The target is a Bacteroidales protein containing a dihydroorotate dehydrogenase catalytic domain. The site was a mostly helical surface with adjoining loops, where exposed hydrophobic side chains lay among acidic and basic ones.

Target sequence: MYSLLIRPLTKRIADNDKASSIALRYFKFQGKIPGGRFVSRMIHGNRPGGLEREVFGLQFYNPVGLGAGLDLAGELYNDLNDLGFSFVETGPFADLASVRKAIANIQKDPQNDILAPCISGDYFRSFCLAYDFFDFFVIDISDNPDMDLFDDILDARLSYDEYKPVVVKIPEDLSSEQLDEITDYCMLNSVDGIEARSIRQIGYIHSRSGGRLPIIANCHIKTPEQAAEALESGASLIEVRMGLVRKGPRLVEQILKHLSDKNK

The starting design was a 73-residue minibinder: SINELYEEGKAVERELATKFPDVWEAHKAELKAMKEAIEEARRRSRGSDDVAEELVEEYLDRLRELIEEHANL

Here is the predicted structure of the unmutated complex.
């Protein structure tokens, strides 16, 4: 259905935000169809085995997640997980009001799988408000790549009974010196991972951390070969978003099959 | 290796902050300054981690000292 009705539109539209909006409307509509969740569970239950891993203390069925920028309001994560994703990064959330809306959605429909917010503003208050409702946290510092904001976030986390992973999302255009400082901070200060934007960043961070700091690859993955390359470069997890929008849910199946066949 | 020491440091720091939150609060500025010294040493080392590793060991010793001083109170 996606390939017949939606892919011709999203493939033709150059604006990523407009194409993503069309795909979002499709997934919203699909989630309302009687039996839609049952069909998605049948696809989910047929996923290839042997891709399970533990990353920063969480159990992932496979290394493939949905990147932020599609589930903007935190309302489709269960429908999107049924496409084969082991986790969903929802948002981005730039303000406290948007986080409150996502929390209300979670209270109505708790996540079946791993869910993380992408917090892109009002960091401390959003982190504290969201802590009880998500499985791990992505803090997006793309606009100001400075780790100083993490001091208060990590201190607040220490005050909670349950430890939950905190991941920093970095911009693509960083010097080696900036990557050194970010990596060292994470290794010294219990930041549990880095969401990196390029193969170069993945390899650099992996080498500097001795492979001890988990990396989420958010590096424009649109093919099974690109997914495998990111993992081979040192990532523990990968994200897709525009690949799903442009090519449809079958891309996720193709990636999972490719990774399973390679036996990596 | 320095990465192995970093992991140990995070574990001991978490123990201090969890079991003795008042001690953590009273000393976190001192501990932050020690971490900044580690980062500076590594920035200046130009490929050798020997000075930075020594400073991480001092940081670990300080964390353990704070835990031990309060474990019997």
């Amino acid at each position: 259905m996606y390939s017949l009705l939606i892919r011709p539109l999203t493939k033709r539209i150059a604006d990523n935000d407009k194409a993503s909006s069309i795909a979002l409307r499709y997934f919203k509509f699909q989630g309302k169809i009687p039996g839609g969740r049952f069909v998605s569970r049948m696809i989910h239950g047929n996923r290839p085995g042997g891709l399970e891993r533990e990353v920063f203390g969480l159990q992932f069925y496979n290394p493939v997640g949905l990147g932020a920028g599609l589930d903007l309001a935190g309302e489709l994560y269960n429908d999107l997980n049924d496409l084969g994703f082991s986790f969903v990064e929802t948002g981005p959330f730039a303000d406290l009001a948007s986080v409150r809306k996502a929390i209300a959605n979670i209270q109505k429909d708790p996540q079946n799988d791993i869910l993380a917010p992408c917090i892109s503003g009002d960091y401390f208050r959003s982190f504290c408000l969201a802590y009880d409702f998500f499985d791990f946290f992505v803090i997006d510092i793309s606009d100001n790549p400075d780790m100083d904001l993490f001091d208060d976030i990590l201190d607040a986390r220490l005050s909670y009974d349950e430890y939950k992973p905190v991941v920093v999302k970095i911009p693509e255009d960083l010097s080696s010196e900036q990557l050194d400082e970010i990596t060292d901070y994470c290794m010294l200060n219990s930041v549990d991972g880095i969401e990196a934007r390029s193969i170069r960043q993945i390899g650099y961070i992996h080498s500097r951390s001795g492979g001890r700091l988990p990396i989420i690859a958010n590096c424009h993955i649109k093919t099974p070969e690109q997914a495998a390359e990111a993992l081979e470069s040192g990532a523990s997890l990968i994200e897709v978003r525009m690949g799903l929008v442009r090519k449809g849910p079958r891309l996720v199946e193709q990636i999972l099959k490719h990774l399973s066949d390679k036996n990596k | 290796s320095i990465n192995e020491l970093y992991e140990e440091g995070k574990a001991v720091e978490r123990e201090l902050a969890t079991k003795f939150p008042d001690v953590w609060e009273a000393h976190k500025a001192e501990l932050k300054a020690m971490k900044e010294a580690i980062e500076e040493a590594r920035r200046r080392s130009r490929g050798s981690d020997d000075v930075a590793e020594e400073l991480v060991e001092e940081y670990l010793d300080r964390l353990r000292e704070l835990i031990e001083e309060h474990a019997n109170l």

Its first two helices faced target residues Leu158, Met187 and Leu188, with the acidic Asp151, Asp155, Glu181 and Asp184 and the basic Arg208 and Arg212 around them. Below, residues numbered above 150 belong to the target and all others to the binder. Every structure and every change in binding described here was computed, not measured.

The first variant was p.Lys10Ala/p.Arg42Met. Lys10, in helix 1, lay against the target's Met187, Leu188 and Ser190 and donated a hydrogen bond to the Met187 backbone. Arg42, in helix 2, formed a salt bridge with Asp184 beside the similarly charged Arg208. The variant ranked far lower than the starting design and could not be placed reliably on the target. Neither replacement could supply the original polar interaction, but their separate costs were unknown.

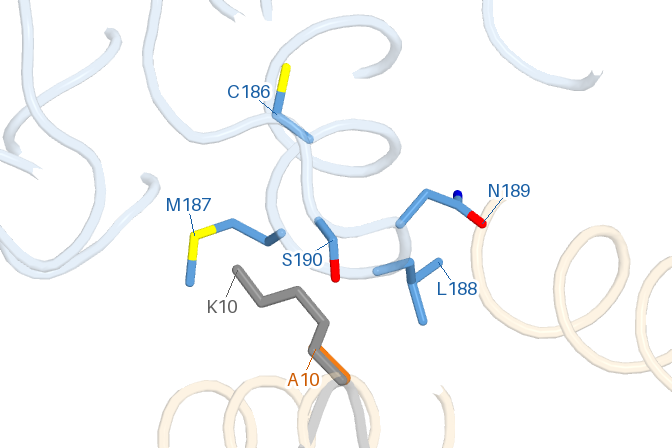
p.Lys10Ala laid onto the earlier pose near target residues Cys186 to Ser190, with the old side chain gray, the new one orange and the target's residues blue. These views use one predicted model apiece and draw its polar contacts as dashes; some don't hold up in repeat predictions, and the text doesn't count them.

In p.Glu7Pro/p.Arg14Glu, helix 1 gave up Glu7, which was ion-paired with the target's Arg212, and Arg14, which rested on Tyr163. Predicted binding was much weaker, with no dependable binding mode. Proline may have distorted the helix as well as removing the salt bridge, though the charge reversal at position 14 could also have contributed.

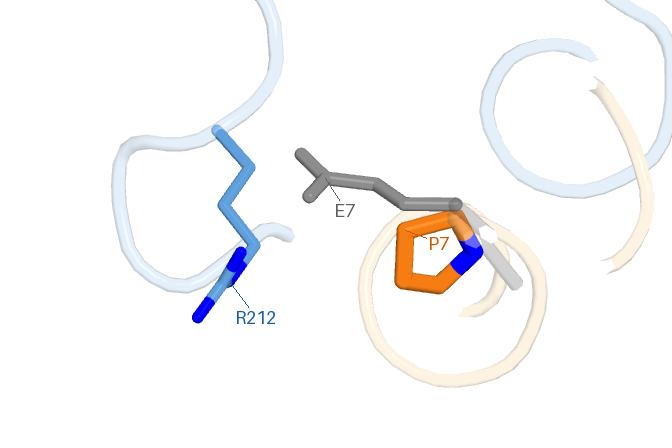
p.Glu7Pro superposed on the earlier pose, with target Arg212.

Next came p.Glu4Asp/p.Lys10Arg. Glu4 only grazed the target's Arg212, while Lys10 held the backbone hydrogen bond to Met187. Predicted affinity increased, and this variant became the running best. Asp4 formed a salt bridge with Arg212, the binder's Asn3 also came against that arginine, and Arg10 preserved the lysine's contacts. Arginine's guanidinium group is well suited to a backbone carbonyl, but the gain could not be assigned to either substitution alone.

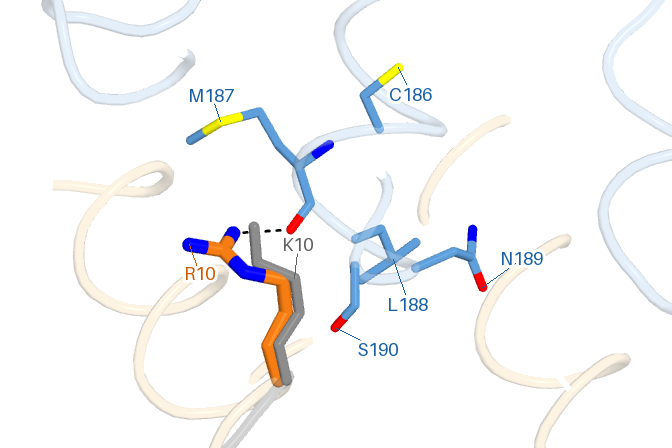
p.Lys10Arg beside target residues Cys186 to Ser190.

The substitution p.Glu7Asp shortened the acid at position 7, a salt-bridge partner of the target's Arg212, by one methylene. The result ranked higher and was carried forward. Asp7 made the same salt bridge, so the contacts did not explain the gain. Possibly the shorter side chain lost less freedom on pairing.

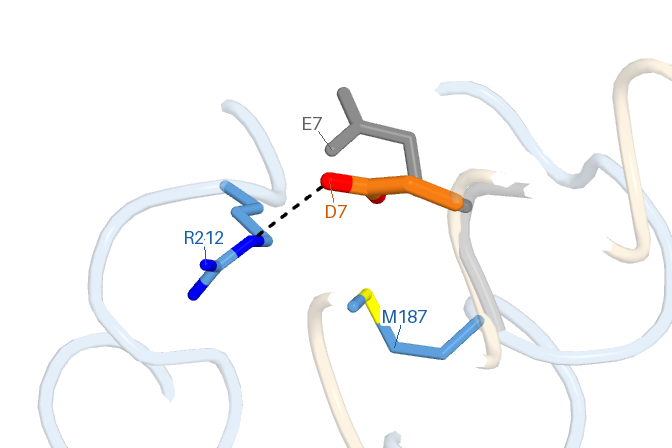
p.Glu7Asp with target Met187 and Arg212.

In helix 2, p.Trp24Asp/p.Glu25Lys replaced Trp24, which covered the target's Leu158 and hydrogen-bonded to Asp155, and Glu25, whose negative charge sat near that same aspartate. This was a poorer predicted binder than the running best. Asp24 lost both tryptophan interactions and put its own negative charge near Asp155, while Lys25 found no lasting partner. Any relief from removing Glu25 was probably outweighed by the change next door.

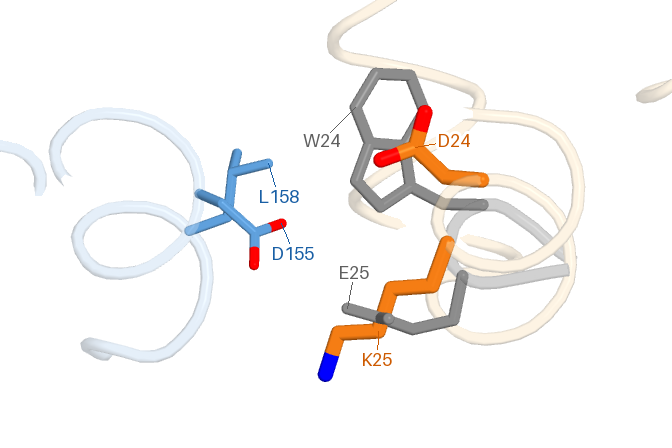
p.Trp24Asp/p.Glu25Lys with target Asp155 and Leu158.

The neighboring substitution p.Val23Ala trimmed a residue that had no consistent contact with the target. Predicted affinity was essentially unchanged, and the running best stood. Ala23 also stayed out of the interface, and although the binder's Lys28 no longer nestled against Asp155, that carried no evident cost.

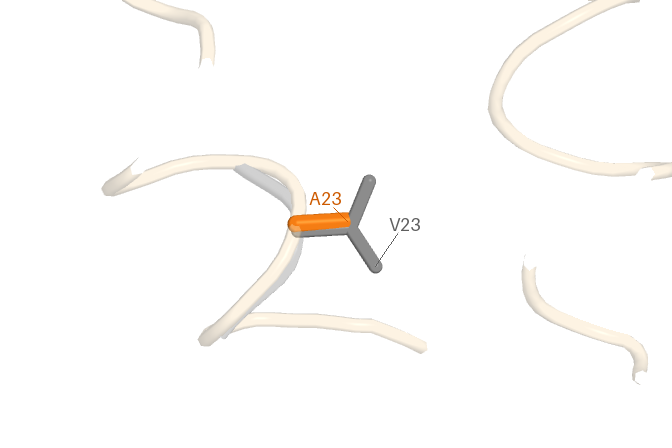
p.Val23Ala, with no target residue near enough to be drawn.

Farther along helix 2, p.Glu39Met exchanged a glutamate lying against the target's Leu188 for a flexible, uncharged side chain. Predicted binding was stronger, making this the running best. Met39 kept the Leu188 contact and spread across Glu181, Asp184 and Tyr185. It probably gained by covering more nonpolar surface while removing a negative charge from an already acidic neighborhood.

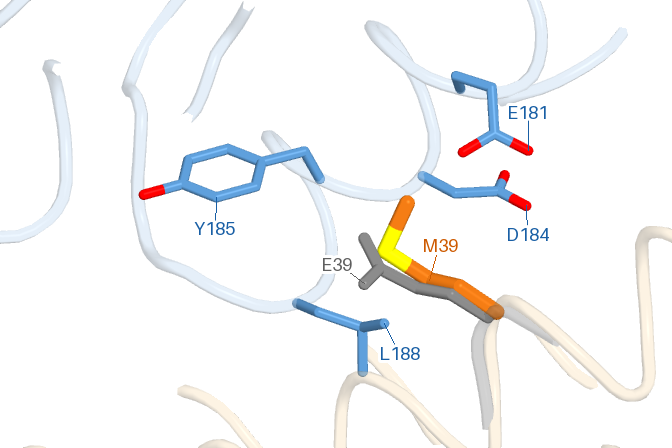
p.Glu39Met among target Glu181, Asp184, Tyr185 and Leu188.

The variant p.Asp4Glu/p.Val23Ala lengthened the acid paired with the target's Arg212 and again trimmed the valine outside the interface. It ranked level with the running best and was not kept. Glu4 now made the salt bridge too, and Ala23 remained clear of the target, so little had changed chemically.

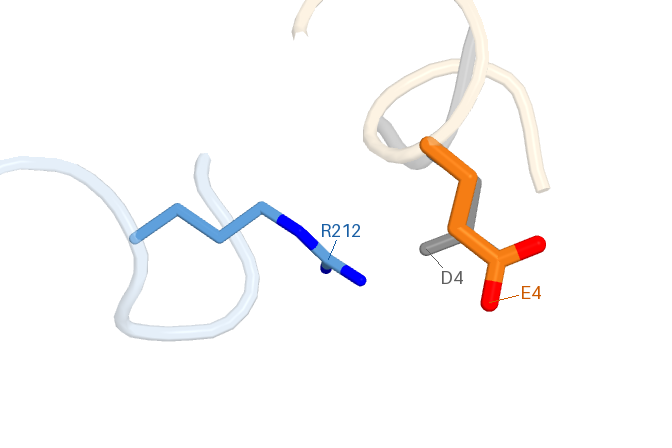
p.Asp4Glu beside target Arg212.

With p.Lys35Glu, the charge was reversed on a helix 2 residue that lay across the target's Leu188 and Asn189 and hydrogen-bonded to the latter. Predicted affinity decreased sharply, and no trustworthy pose emerged. This lone substitution marked position 35 as sensitive. Glutamate probably could not reproduce the lysine's reach or hydrogen-bond donation, and it added negative charge opposite a largely acidic face.

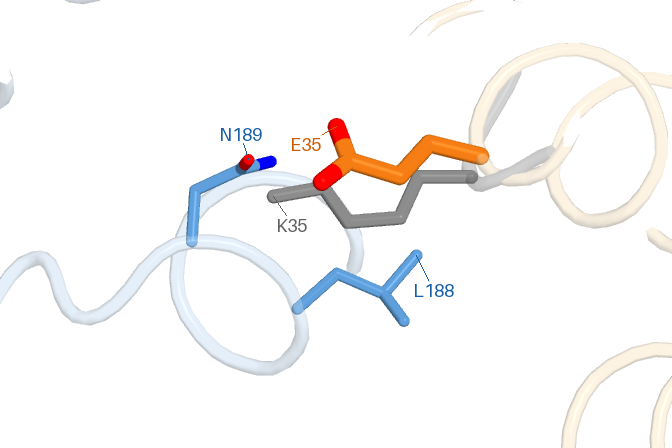
p.Lys35Glu placed on the earlier pose, with target Leu188 and Asn189.

The substitution p.Arg10Phe put an aromatic ring where arginine touched the target's Met187 and Ser190 and bonded to the Met187 backbone. The variant was a much poorer predicted binder. Phe10 retained only the Ser190 contact, and over in helix 2, Lys28 and Lys32 lost their packing against Asp155 and Asp151, respectively. Bulk alone apparently could not replace a long, positively charged hydrogen-bond donor.

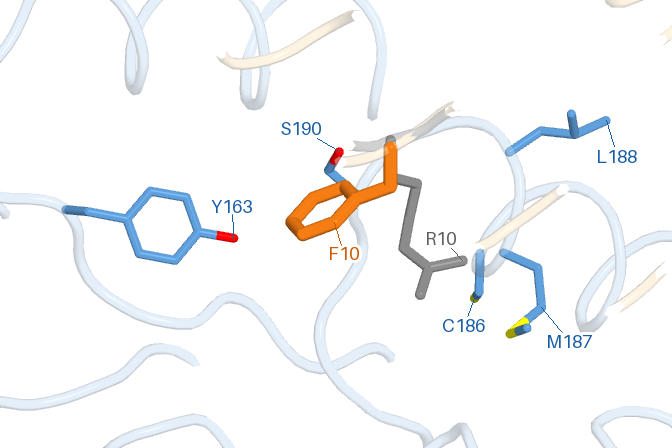
p.Arg10Phe with target Tyr163, Cys186, Met187, Leu188 and Ser190.

Both helices changed in p.Tyr6Ile/p.Arg42Tyr. Tyr6 sat on the target's Met187 and Leu188, and Arg42 bridged to Asp184 close to Arg208. The pair ranked far below the running best. Ile6 still reached both hydrophobic residues, but Tyr42 merely leaned on Asp184, and the binder's Asn3 lost its Met187 contact and its hydrogen bonds to the backbone of Arg208 and Ser209. The missing salt bridge, a loosened start of helix 1, or both could have been responsible.

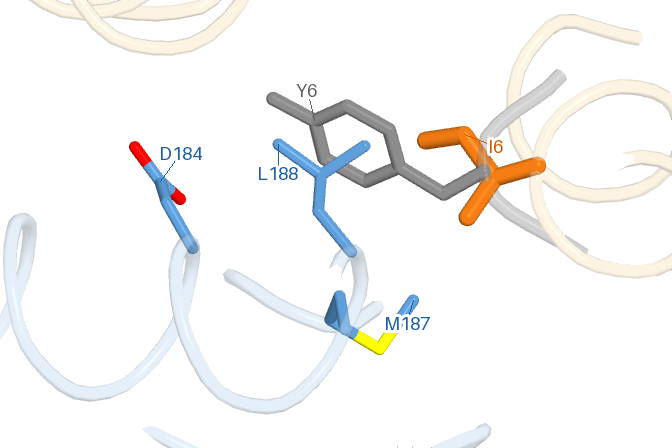
p.Tyr6Ile with target Asp184, Met187 and Leu188.

In p.Asn3Asp/p.Glu13Pro, the first substitution altered the asparagine that made those backbone hydrogen bonds and touched the target's Met187, Ser209 and Arg212. The second removed a glutamate that only brushed Leu188. Predicted binding was far weaker, and the binder shifted on the target. Asp3 paired with Arg212, whereas Asp4 and Asp7 lost their bridges to it and Tyr6 moved against it. Arg10 traded the backbone of Met187 for that of Cys186 and Asn189, and Pro13 made no persistent contact. Losing the amide donor and putting proline within helix 1 were both plausible causes.

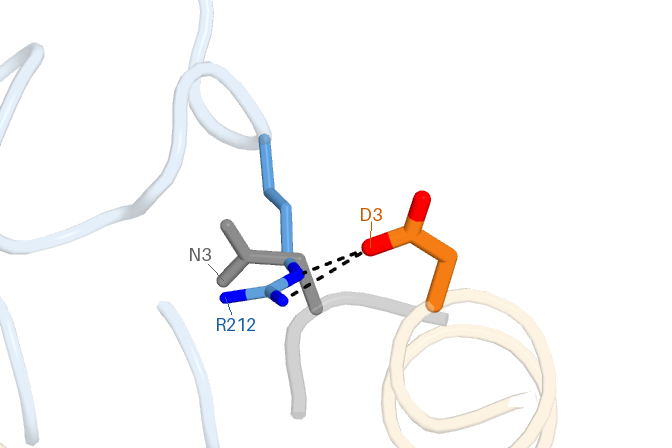
p.Asn3Asp near target Arg212, with the old binder laid onto the new pose.

The variant p.Arg10Asp/p.Ile38Phe replaced the arginine bonded to the target's Met187 backbone and an isoleucine resting on Leu188. Predicted affinity decreased greatly, leaving the binding mode uncertain. A short carboxylate cannot donate to a backbone carbonyl, which fitted the earlier results at position 10, though Phe38 might also have crowded Leu188.

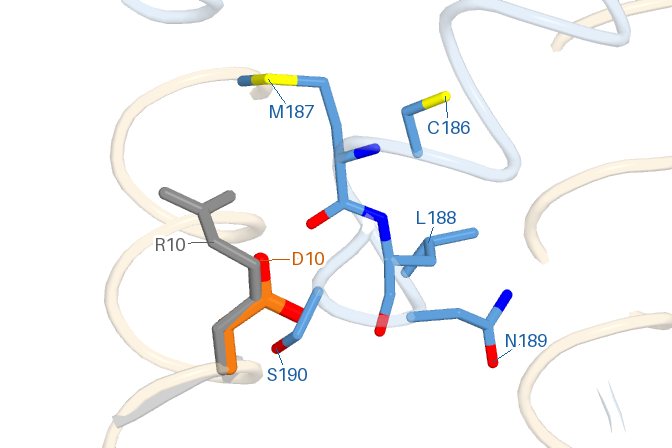
p.Arg10Asp overlaid on the earlier pose, with target residues Cys186 to Ser190.

The substitution p.Ala17Gly removed a helix 1 methyl group that touched the target's Leu158. Predicted binding stayed about the same, and the running best was retained. Gly17 made only a glancing contact with the leucine, suggesting that the methyl had contributed little.

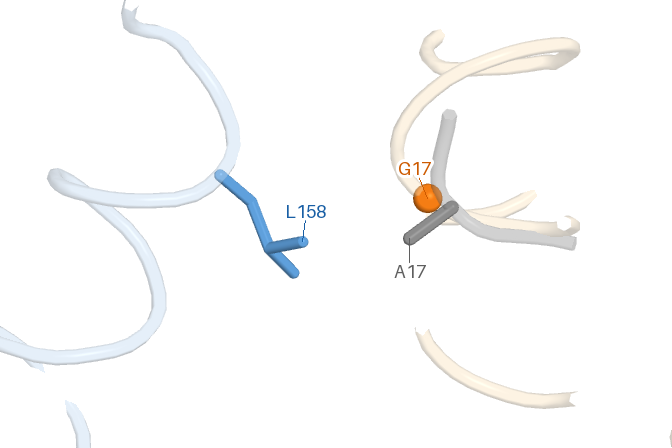
p.Ala17Gly next to target Leu158.

In p.Lys32Arg/p.Arg42Trp, both original residues formed salt bridges, Lys32 with the target's Asp151 and Arg42 with Asp184. The variant ranked much lower, without a credible pose. Arg32 conserved the charge, so the bulky, neutral Trp42 was the likelier cause. Every variant lacking Arg42 had fared badly, although each carried a second substitution.

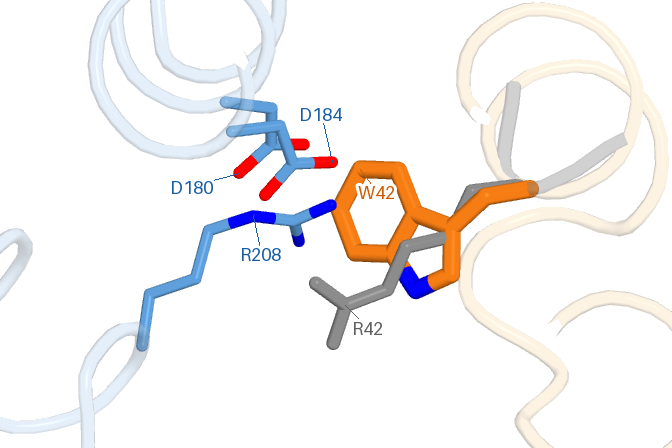
p.Arg42Trp set onto the earlier pose, with target Asp180, Asp184 and Arg208.

The substitution p.Asp4Glu was then tested alone, lengthening the acid bridged to the target's Arg212. Predicted affinity was about the same, so Asp4 stayed. Glu4 maintained the salt bridge, indicating that either acid served here. This hinted that Arg10 had mattered in the earlier paired gain, though the surrounding sequence had since changed.

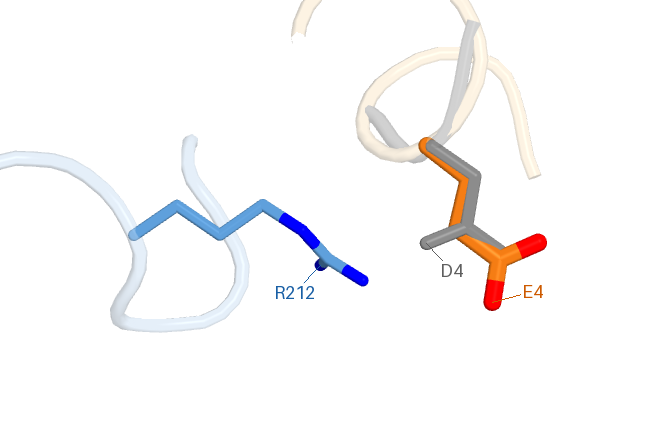
p.Asp4Glu with target Arg212.

The overall best design carried p.Glu4Asp/p.Glu7Asp/p.Lys10Arg/p.Glu39Met. It ranked far higher than the starting design, and its interface was predicted with confidence.

Its sequence was: SINDLYDEGRAVERELATKFPDVWEAHKAELKAMKEAIMEARRRSRGSDDVAEELVEEYLDRLRELIEEHANL

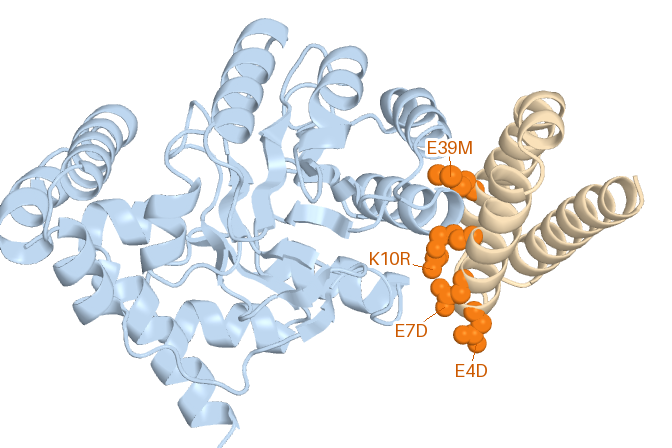
The whole final complex, with the target pale blue, the binder pale orange and the side chains that differ from the start shown as orange spheres.

Overall, the predictions favored a binder that covered the target's Met187 and Leu188 and matched the polar groups around them. The clearest preferences were a long, basic donor at binder position 10 for the Met187 backbone, Lys35 against Leu188 and Asn189, and methionine over glutamate at position 39. The target's Arg212 was best met by aspartate at position 7 and either acid at position 4. Paired substitutions gave less direct support for keeping Asn3 at the Arg208 and Ser209 backbone, Tyr6 and Ile38 on the hydrophobic patch, Trp24 over Leu158 and Arg42 opposite Asp184. Positions 17 and 23 tolerated smaller residues. The predictions argued against phenylalanine at position 10 and an acid at position 35 and, more tentatively, against acids at positions 10 and 24, neutral residues at position 42 and proline within helix 1.